Designing a minibinder against sporulation protein YabP

Target, YabP from Eubacteriales (possibly a single domain): MDTKKHTLSMIERKRLVITGVKEVFSFDEEEIELEIFEEGYMFLQGMDLHIVKMNVDTGELVVEGLISEIAYEEITTKKKSSVFGFFNK

Starting binder, 94 residues: SKKLKEKIKELREAFLENKDDFKEIAEKSPDSNIAGLIYRILDRYLGNEDIDDEQAYRIARANIKELKRIPLKDELREEAEEIVEEFEKVFRKD

Modelled complex:
Amino acid sequence: MDTKKHTLSMIERKRLVITGVKEVFSFDEEEIELEIFEEGYMFLQGMDLHIVKMNVDTGELVVEGLISEIAYEEITTKKKSSVFGFFNK
Amino acid sequence: SKKLKEKIKELREAFLENKDDFKEIAEKSPDSNIAGLIYRILDRYLGNEDIDDEQAYRIARANIKELKRIPLKDELREEAEEIVEEFEKVFRKD
């Protein structure tokens, strides 16, 4: 019924609702690494980040904290499980 | 480093020893299944020896910290706290 369409809805850089989430590879208070259906990898950076809600059936993820950066990277190889280190360097 | 390699080995052992309990916590925490997410992330980074040690350590530490923070029913919280303590023993080894 619902598509895996990717959207971002953010309020005051403190609450971010992300749809189309295929997988969350990692999270901590400063970084969240995830994959978006048909969009590739997505990386969040910030402070005091935590996941408030996750619905694996709909692909909805709600993050709270102070968001400082949102970035995307294309899936180009078989390194998707190790992409996290890319931003940490 | 040599210390990091030893810690990762211990974290992998702690995960394997508690894997079934982790999975049970995830299954009994429906709707907003953050515990299930934590389980999958730890399984990916600690159950796979191909993952870089520094990355695996950082991810394990952050996800165990998050396991302490998430809301769980009382009986599941008690189980989760036991698991958290096993991991924290490794984190405290310096």

The site centres on two stretches of the target, both largely strand. One runs from Glu23 to Glu31, with Val24, Phe25 and Phe27 among several acidic residues. The other runs from His50 to Val56 and includes the nonpolar Ile51 and Met54. The binder faces them with its second and third helices. Nothing here is measured in a lab: every structure and every effect is a computed prediction. Each design is compared with the parent, the best design up to that point, and all swaps are in the binder.

Asn33Asp + Ile41Leu is predicted to be beneficial and becomes the parent. On helix 2, Asn33 only grazes target Met54, whereas Asp33 lies against Met54, Asn55 and Val56 and hydrogen-bonds to the Val56 backbone. Leu41 keeps isoleucine's contacts with target Phe25, Ser26 and Phe27 but leaves Val24. The binder also shifts, bringing its Arg58 to target Asp28 and losing the bond from its Ser32 to the Met54 backbone. Neither swap can be credited separately.

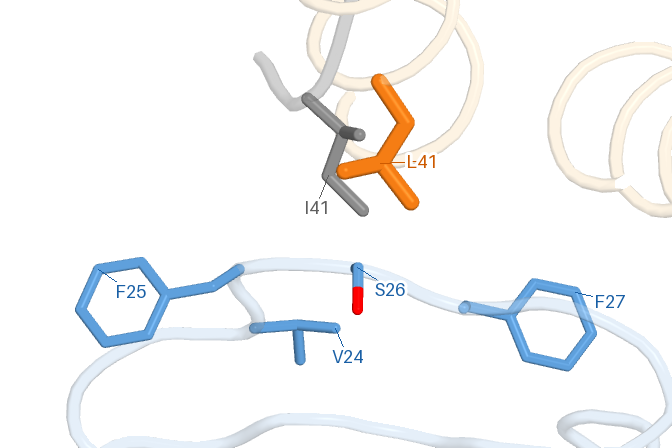
Ile41Leu beside target Val24, Phe25, Ser26 and Phe27, with the old side chain gray, the new one orange and target residues blue. Dashes in these pictures mark polar contacts in a single prediction; the text follows the consensus of the predictions, so the two can differ.

With Leu37Ile, the modelled interaction gets weaker. Leu37, on helix 2, rests on target Val24 and Met54, and the variant has no reliable placement on the target. Isoleucine is just as nonpolar but branches nearer the backbone, so shape probably matters here.

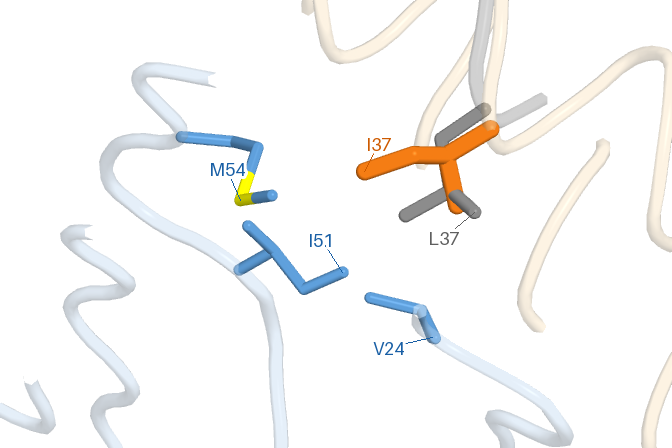
Leu37Ile with target Val24, Ile51 and Met54.

Leu37Asp is predicted to be strongly deleterious, and again no dependable complex emerges. A carboxylate is a poor partner for target Val24 and Met54, and burying it there would probably cost favorable contact with water.

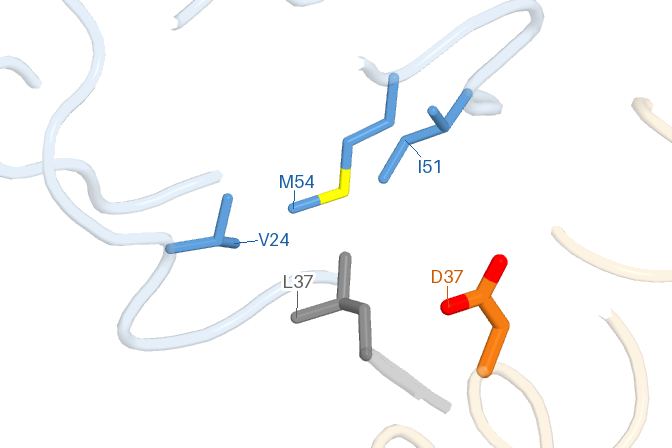
Leu37Asp, overlaid on the parent's pose, with target Val24, Ile51 and Met54.

Arg58Met + Ala62Trp weakens the modelled interaction. In the parent's helix 3, Arg58 forms a salt bridge with target Asp28, and Ala62 sits against Phe27 and Asp28. Methionine cannot pair with the acid and tryptophan may not fit, but the variant's position is too uncertain to tell.

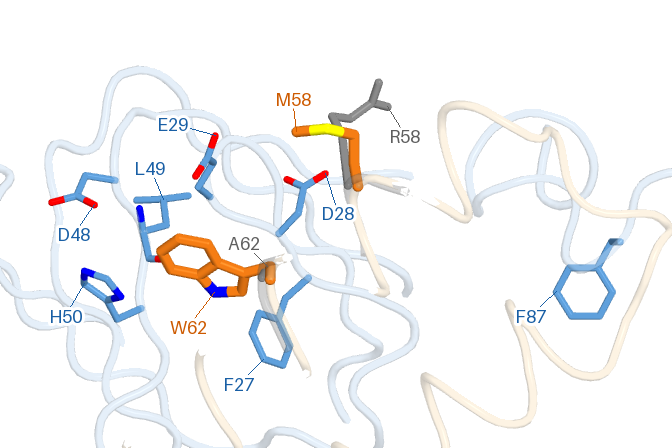
Arg58Met + Ala62Trp near target Phe27, Asp28, Glu29 and His50.

Asp33Glu makes the modelled interaction much weaker. The parent's Asp33 bonds to the target Val56 backbone, while the variant finds no convincing arrangement. The charge is unchanged, which suggests that the extra methylene is the difficulty.

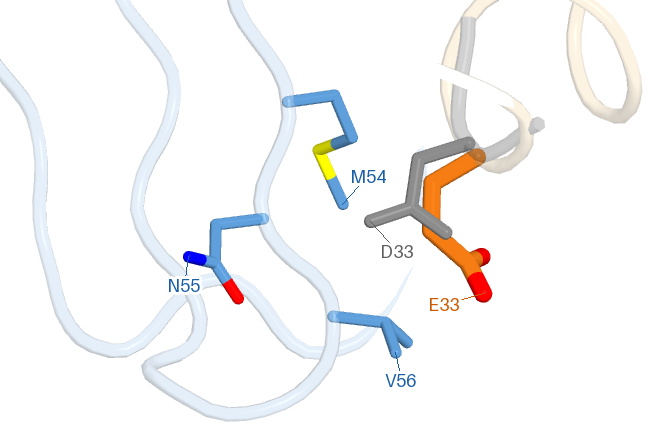
Asp33Glu beside target Met54, Asn55 and Val56.

For Ala62Glu, the prediction is strongly deleterious, with no trustworthy complex. The swap puts a longer, negative side chain where a methyl group meets target Phe27 and Asp28. Crowding and repulsion from Asp28 and nearby Glu29 are both plausible causes.

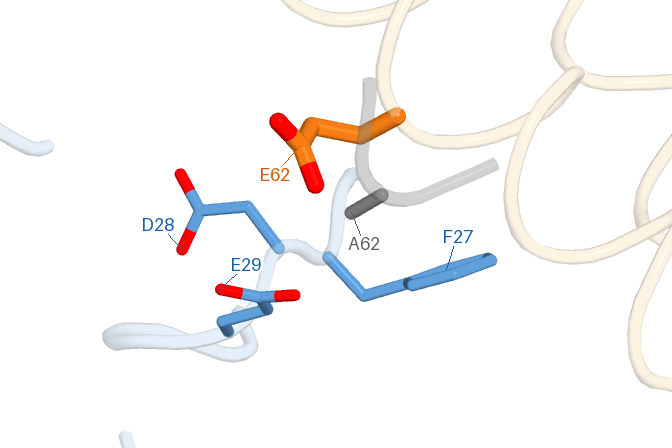
Ala62Glu with target Phe27, Asp28 and Glu29.

Asp33Val + Asn63Val leaves the modelled interaction far weaker. Both original residues hydrogen-bond to target backbone, Asp33 at Val56 and helix 3's Asn63 at Phe27. Valine side chains can make neither bond, a likely reason the binder cannot be placed with confidence, though the two effects are not separated.

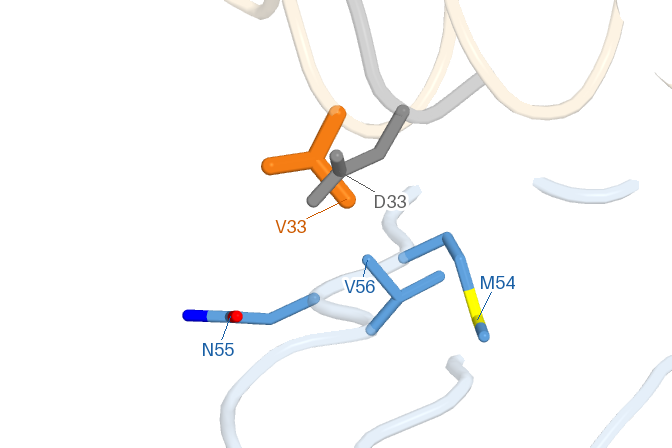
Asp33Val with target Met54, Asn55 and Val56.

Arg58Ile is predicted to be highly deleterious and yields no reliable structure of the pair. Isoleucine has neither the reach nor the charge for arginine's salt bridge with target Asp28. As a lone swap, it gives direct evidence that Arg58 matters to the prediction.

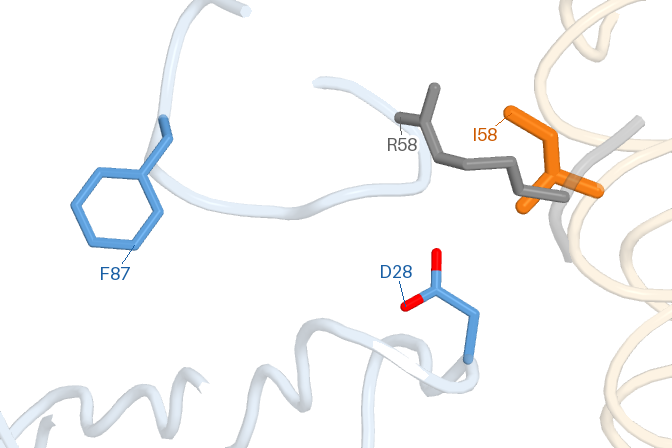
Arg58Ile near target Asp28 and Phe87.

Under Leu37Tyr + Lys65Tyr, the modelled interaction weakens greatly. A bulky ring replaces the leucine on target Val24 and Met54, and helix 3 loses the lysine that pairs with target Glu29. Either could be responsible, and the new contacts are too uncertain to read.

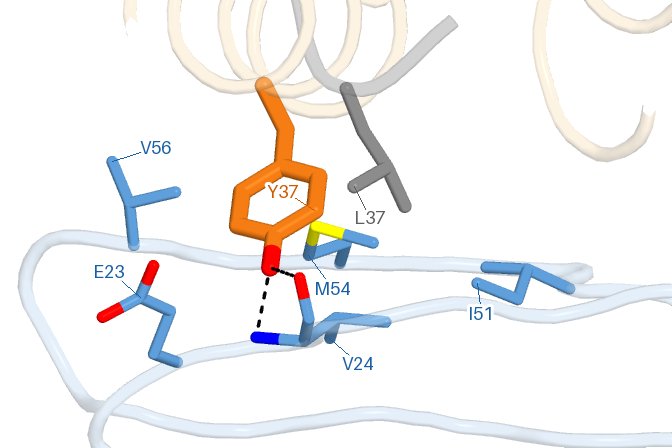
Leu37Tyr among target Glu23, Val24, Ile51, Met54 and Val56.

Asn63Tyr + Lys65His is predicted to be deleterious. It removes the amide that bonds to the target Phe27 backbone and trades the lysine at target Glu29 for a shorter, mostly uncharged residue. Those losses may explain the result, although the model offers no firm placement to check.

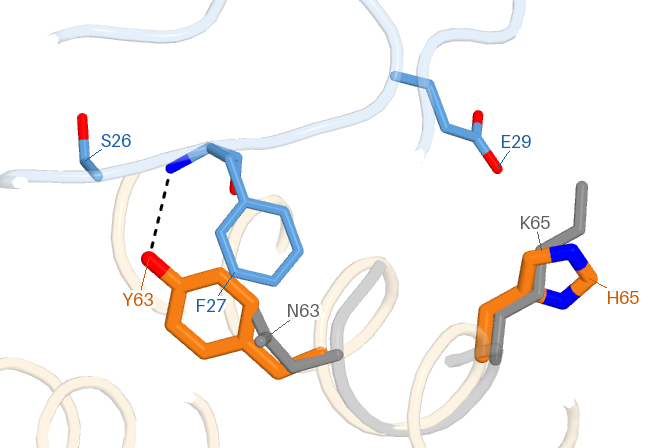
Asn63Tyr + Lys65His near target Ser26, Phe27 and Glu29.

Leu41Met + Ile59Lys is predicted to be neutral, so the parent stays. Flexible Met41 covers target Phe25, Ser26 and Phe27 as leucine does. On helix 3, Lys59 keeps isoleucine's contact with Ser26, gives up Phe27 and adds a salt bridge to Asp28. Gains and losses may cancel, and a new charge pair evidently does not guarantee progress.

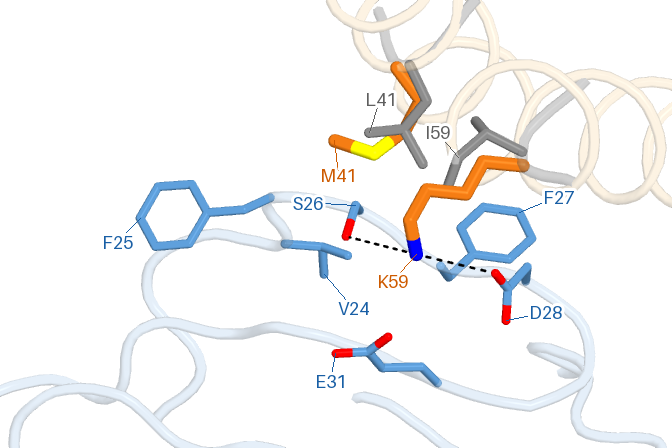
Leu41Met + Ile59Lys along target Val24 to Asp28, with Glu31.

With Gln55Lys, the modelled interaction gets stronger, and this design becomes the parent. Gln55, on helix 3, has no consistent partner in the previous parent. Lys55 hydrogen-bonds to target Ser26 and forms salt bridges with Asp28 and Glu31. A positive charge seems to suit this acidic cluster, at little apparent cost: binder Tyr45 loses touch with Ser26.

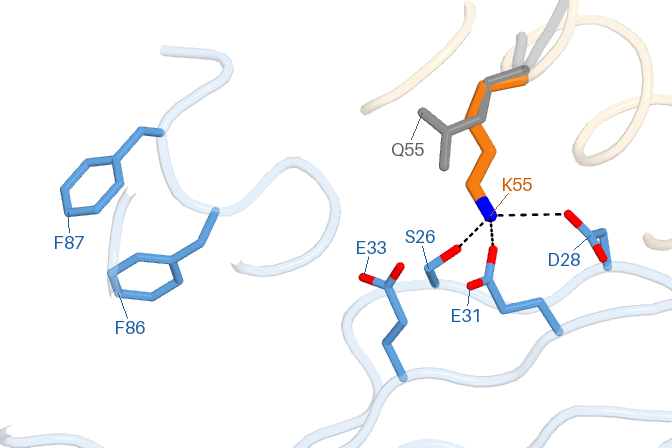
Gln55Lys with target Ser26, Asp28, Glu31 and Glu33.

Leu41Val weakens the modelled interaction sharply. Leucine lies against target Ser26 and Phe27, but valine only brushes Val24, Phe25 and Phe27. Binder Lys55 also loses its links to Ser26 and Asp28. Since isoleucine, leucine and methionine all make fuller contact here, valine is probably too short to seat the helix.

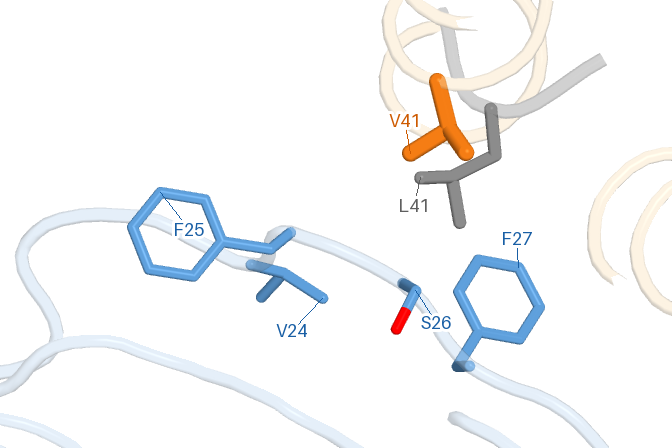
Leu41Val beside target Val24, Phe25, Ser26 and Phe27.

Asp33Asn + Arg58His is predicted to be deleterious. Asn33 still touches target Val56 but loses the backbone bond and the Met54 contact. His58 has no lasting partner, so arginine's salt bridge with target Asp28 is gone. The loosening spreads, as binder Leu41 leaves Ser26 and Phe27 and Lys55 leaves Asp28.

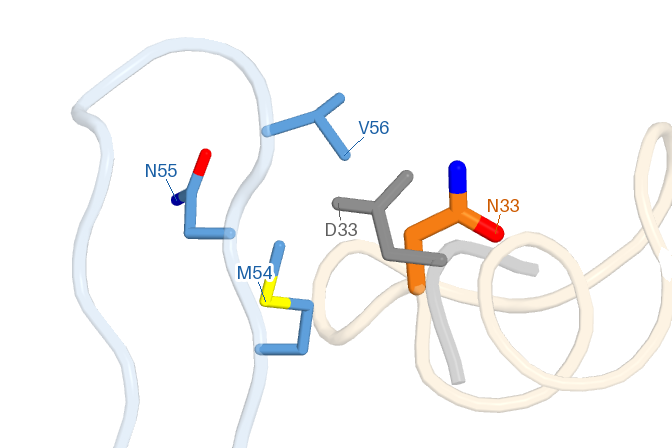
Asp33Asn with target Met54, Asn55 and Val56.

Asp33Glu + Lys55Arg gives a weaker modelled interaction. Binder Glu33 keeps the bond to the target Val56 backbone and adds one at Asn55, but comes close to the like charge of target Asp57. Arg55 retains Ser26 and Glu31, exchanges Asp28 for the target's own Glu33 and touches Phe84. Binder Asn63 loses its bond to Phe27. The longer side chains may disturb the fit, and the earlier lone Asp33Glu result means arginine need not be at fault.

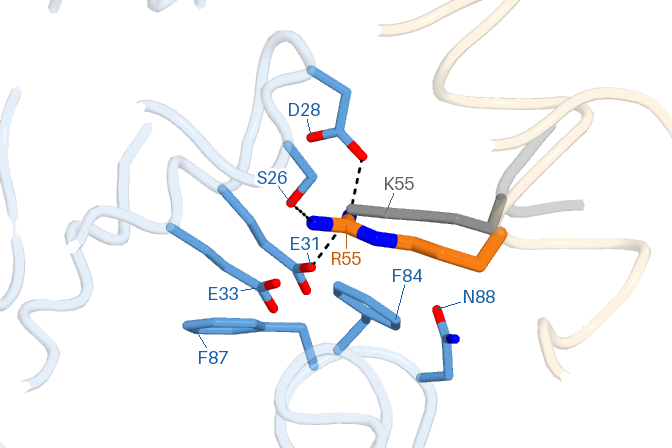
Lys55Arg with target Ser26, Asp28, Glu31, Glu33 and Phe84.

The prediction for Ile34Met + Leu37Phe is strongly deleterious. On helix 2, Met34 keeps target Ile51 but drops isoleucine's contact with Lys53. Phe37 adds Phe27 and Ile51 to leucine's Val24 and Met54. However, binder Arg44 comes off Phe25 and Asn63 loses its Phe27 backbone bond. The ring may wedge the surfaces apart, though the contacts do not fully explain so large a drop.

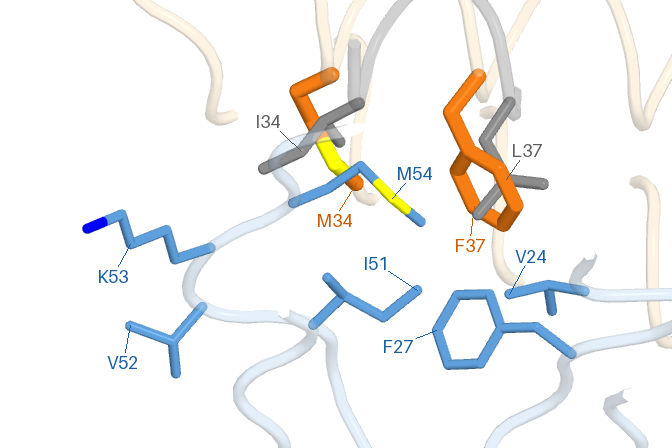
Ile34Met + Leu37Phe among target Val24, Phe27, Ile51, Lys53 and Met54.

Ile59Val + Glu66Gln strengthens the modelled interaction, and both swaps are kept. Val59 only skims target Ser26, Phe27 and Asp28, where isoleucine rests on the first two. On helix 3, Gln66 keeps glutamate's Phe27 contact and its bond to the Ile51 backbone, and leans on Ile51 instead of His50. Binder Tyr45 gains a hydrogen bond to Ser26, while salt bridges from Arg44 to target Glu23 and Lys65 to target Asp48 disappear. A neutral amide may sit more easily by nonpolar residues on an acidic target, but neither swap is tested alone.

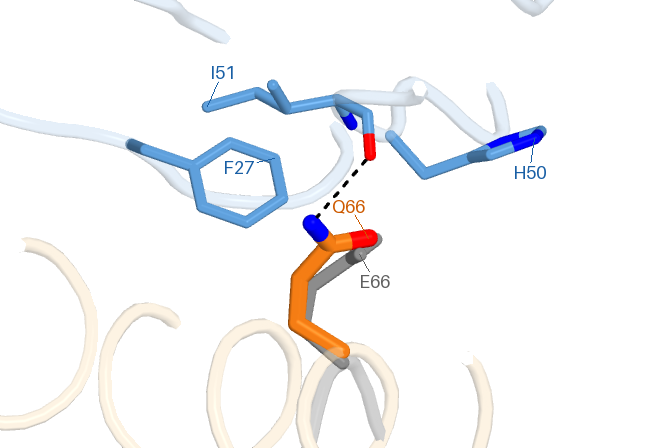
Glu66Gln with target Phe27, His50 and Ile51.

This last design is the best overall. It carries Asn33Asp + Ile41Leu + Gln55Lys + Ile59Val + Glu66Gln, and its confidently modelled interaction is much stronger than that of the starting binder.

Final binder: SKKLKEKIKELREAFLENKDDFKEIAEKSPDSDIAGLIYRLLDRYLGNEDIDDEKAYRVARANIKQLKRIPLKDELREEAEEIVEEFEKVFRKD

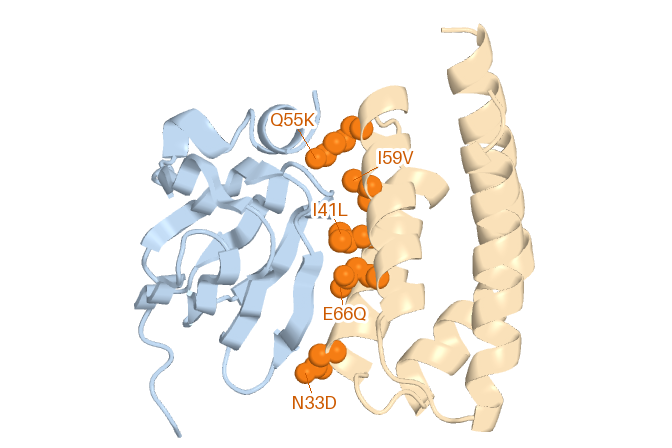
The final complex, with the target pale blue, the binder pale orange and side chains that differ from the start as orange spheres.

On helix 2, the predictions favor medium-sized nonpolar side chains: Leu37 on target Val24 and Met54, Ile34 on Ile51 and Lys53, and leucine, or perhaps methionine, at 41 over Ser26 and Phe27. At the edge, they favor the short acid Asp33, bonded to the target Val56 backbone.

On helix 3, they favor positive charge facing the target's acids, with Lys55 at Asp28 and Glu31, Arg58 at Asp28 and Lys65 at Glu29. They also favor a small residue at 62 and the amides Asn63 and Gln66 at the Phe27 and Ile51 backbones, while position 59 appears more tolerant. The evidence for 34, 59, 63, 65 and 66 comes only from paired swaps.

The predictions argue against an acid at 37 or 62, valine at 41, isoleucine at 37, lengthening Asp33 and removing the charge at 58. Every design with a new aromatic ring at 37, 62, 63 or 65 also has a weaker modelled interaction, though each carries a second swap.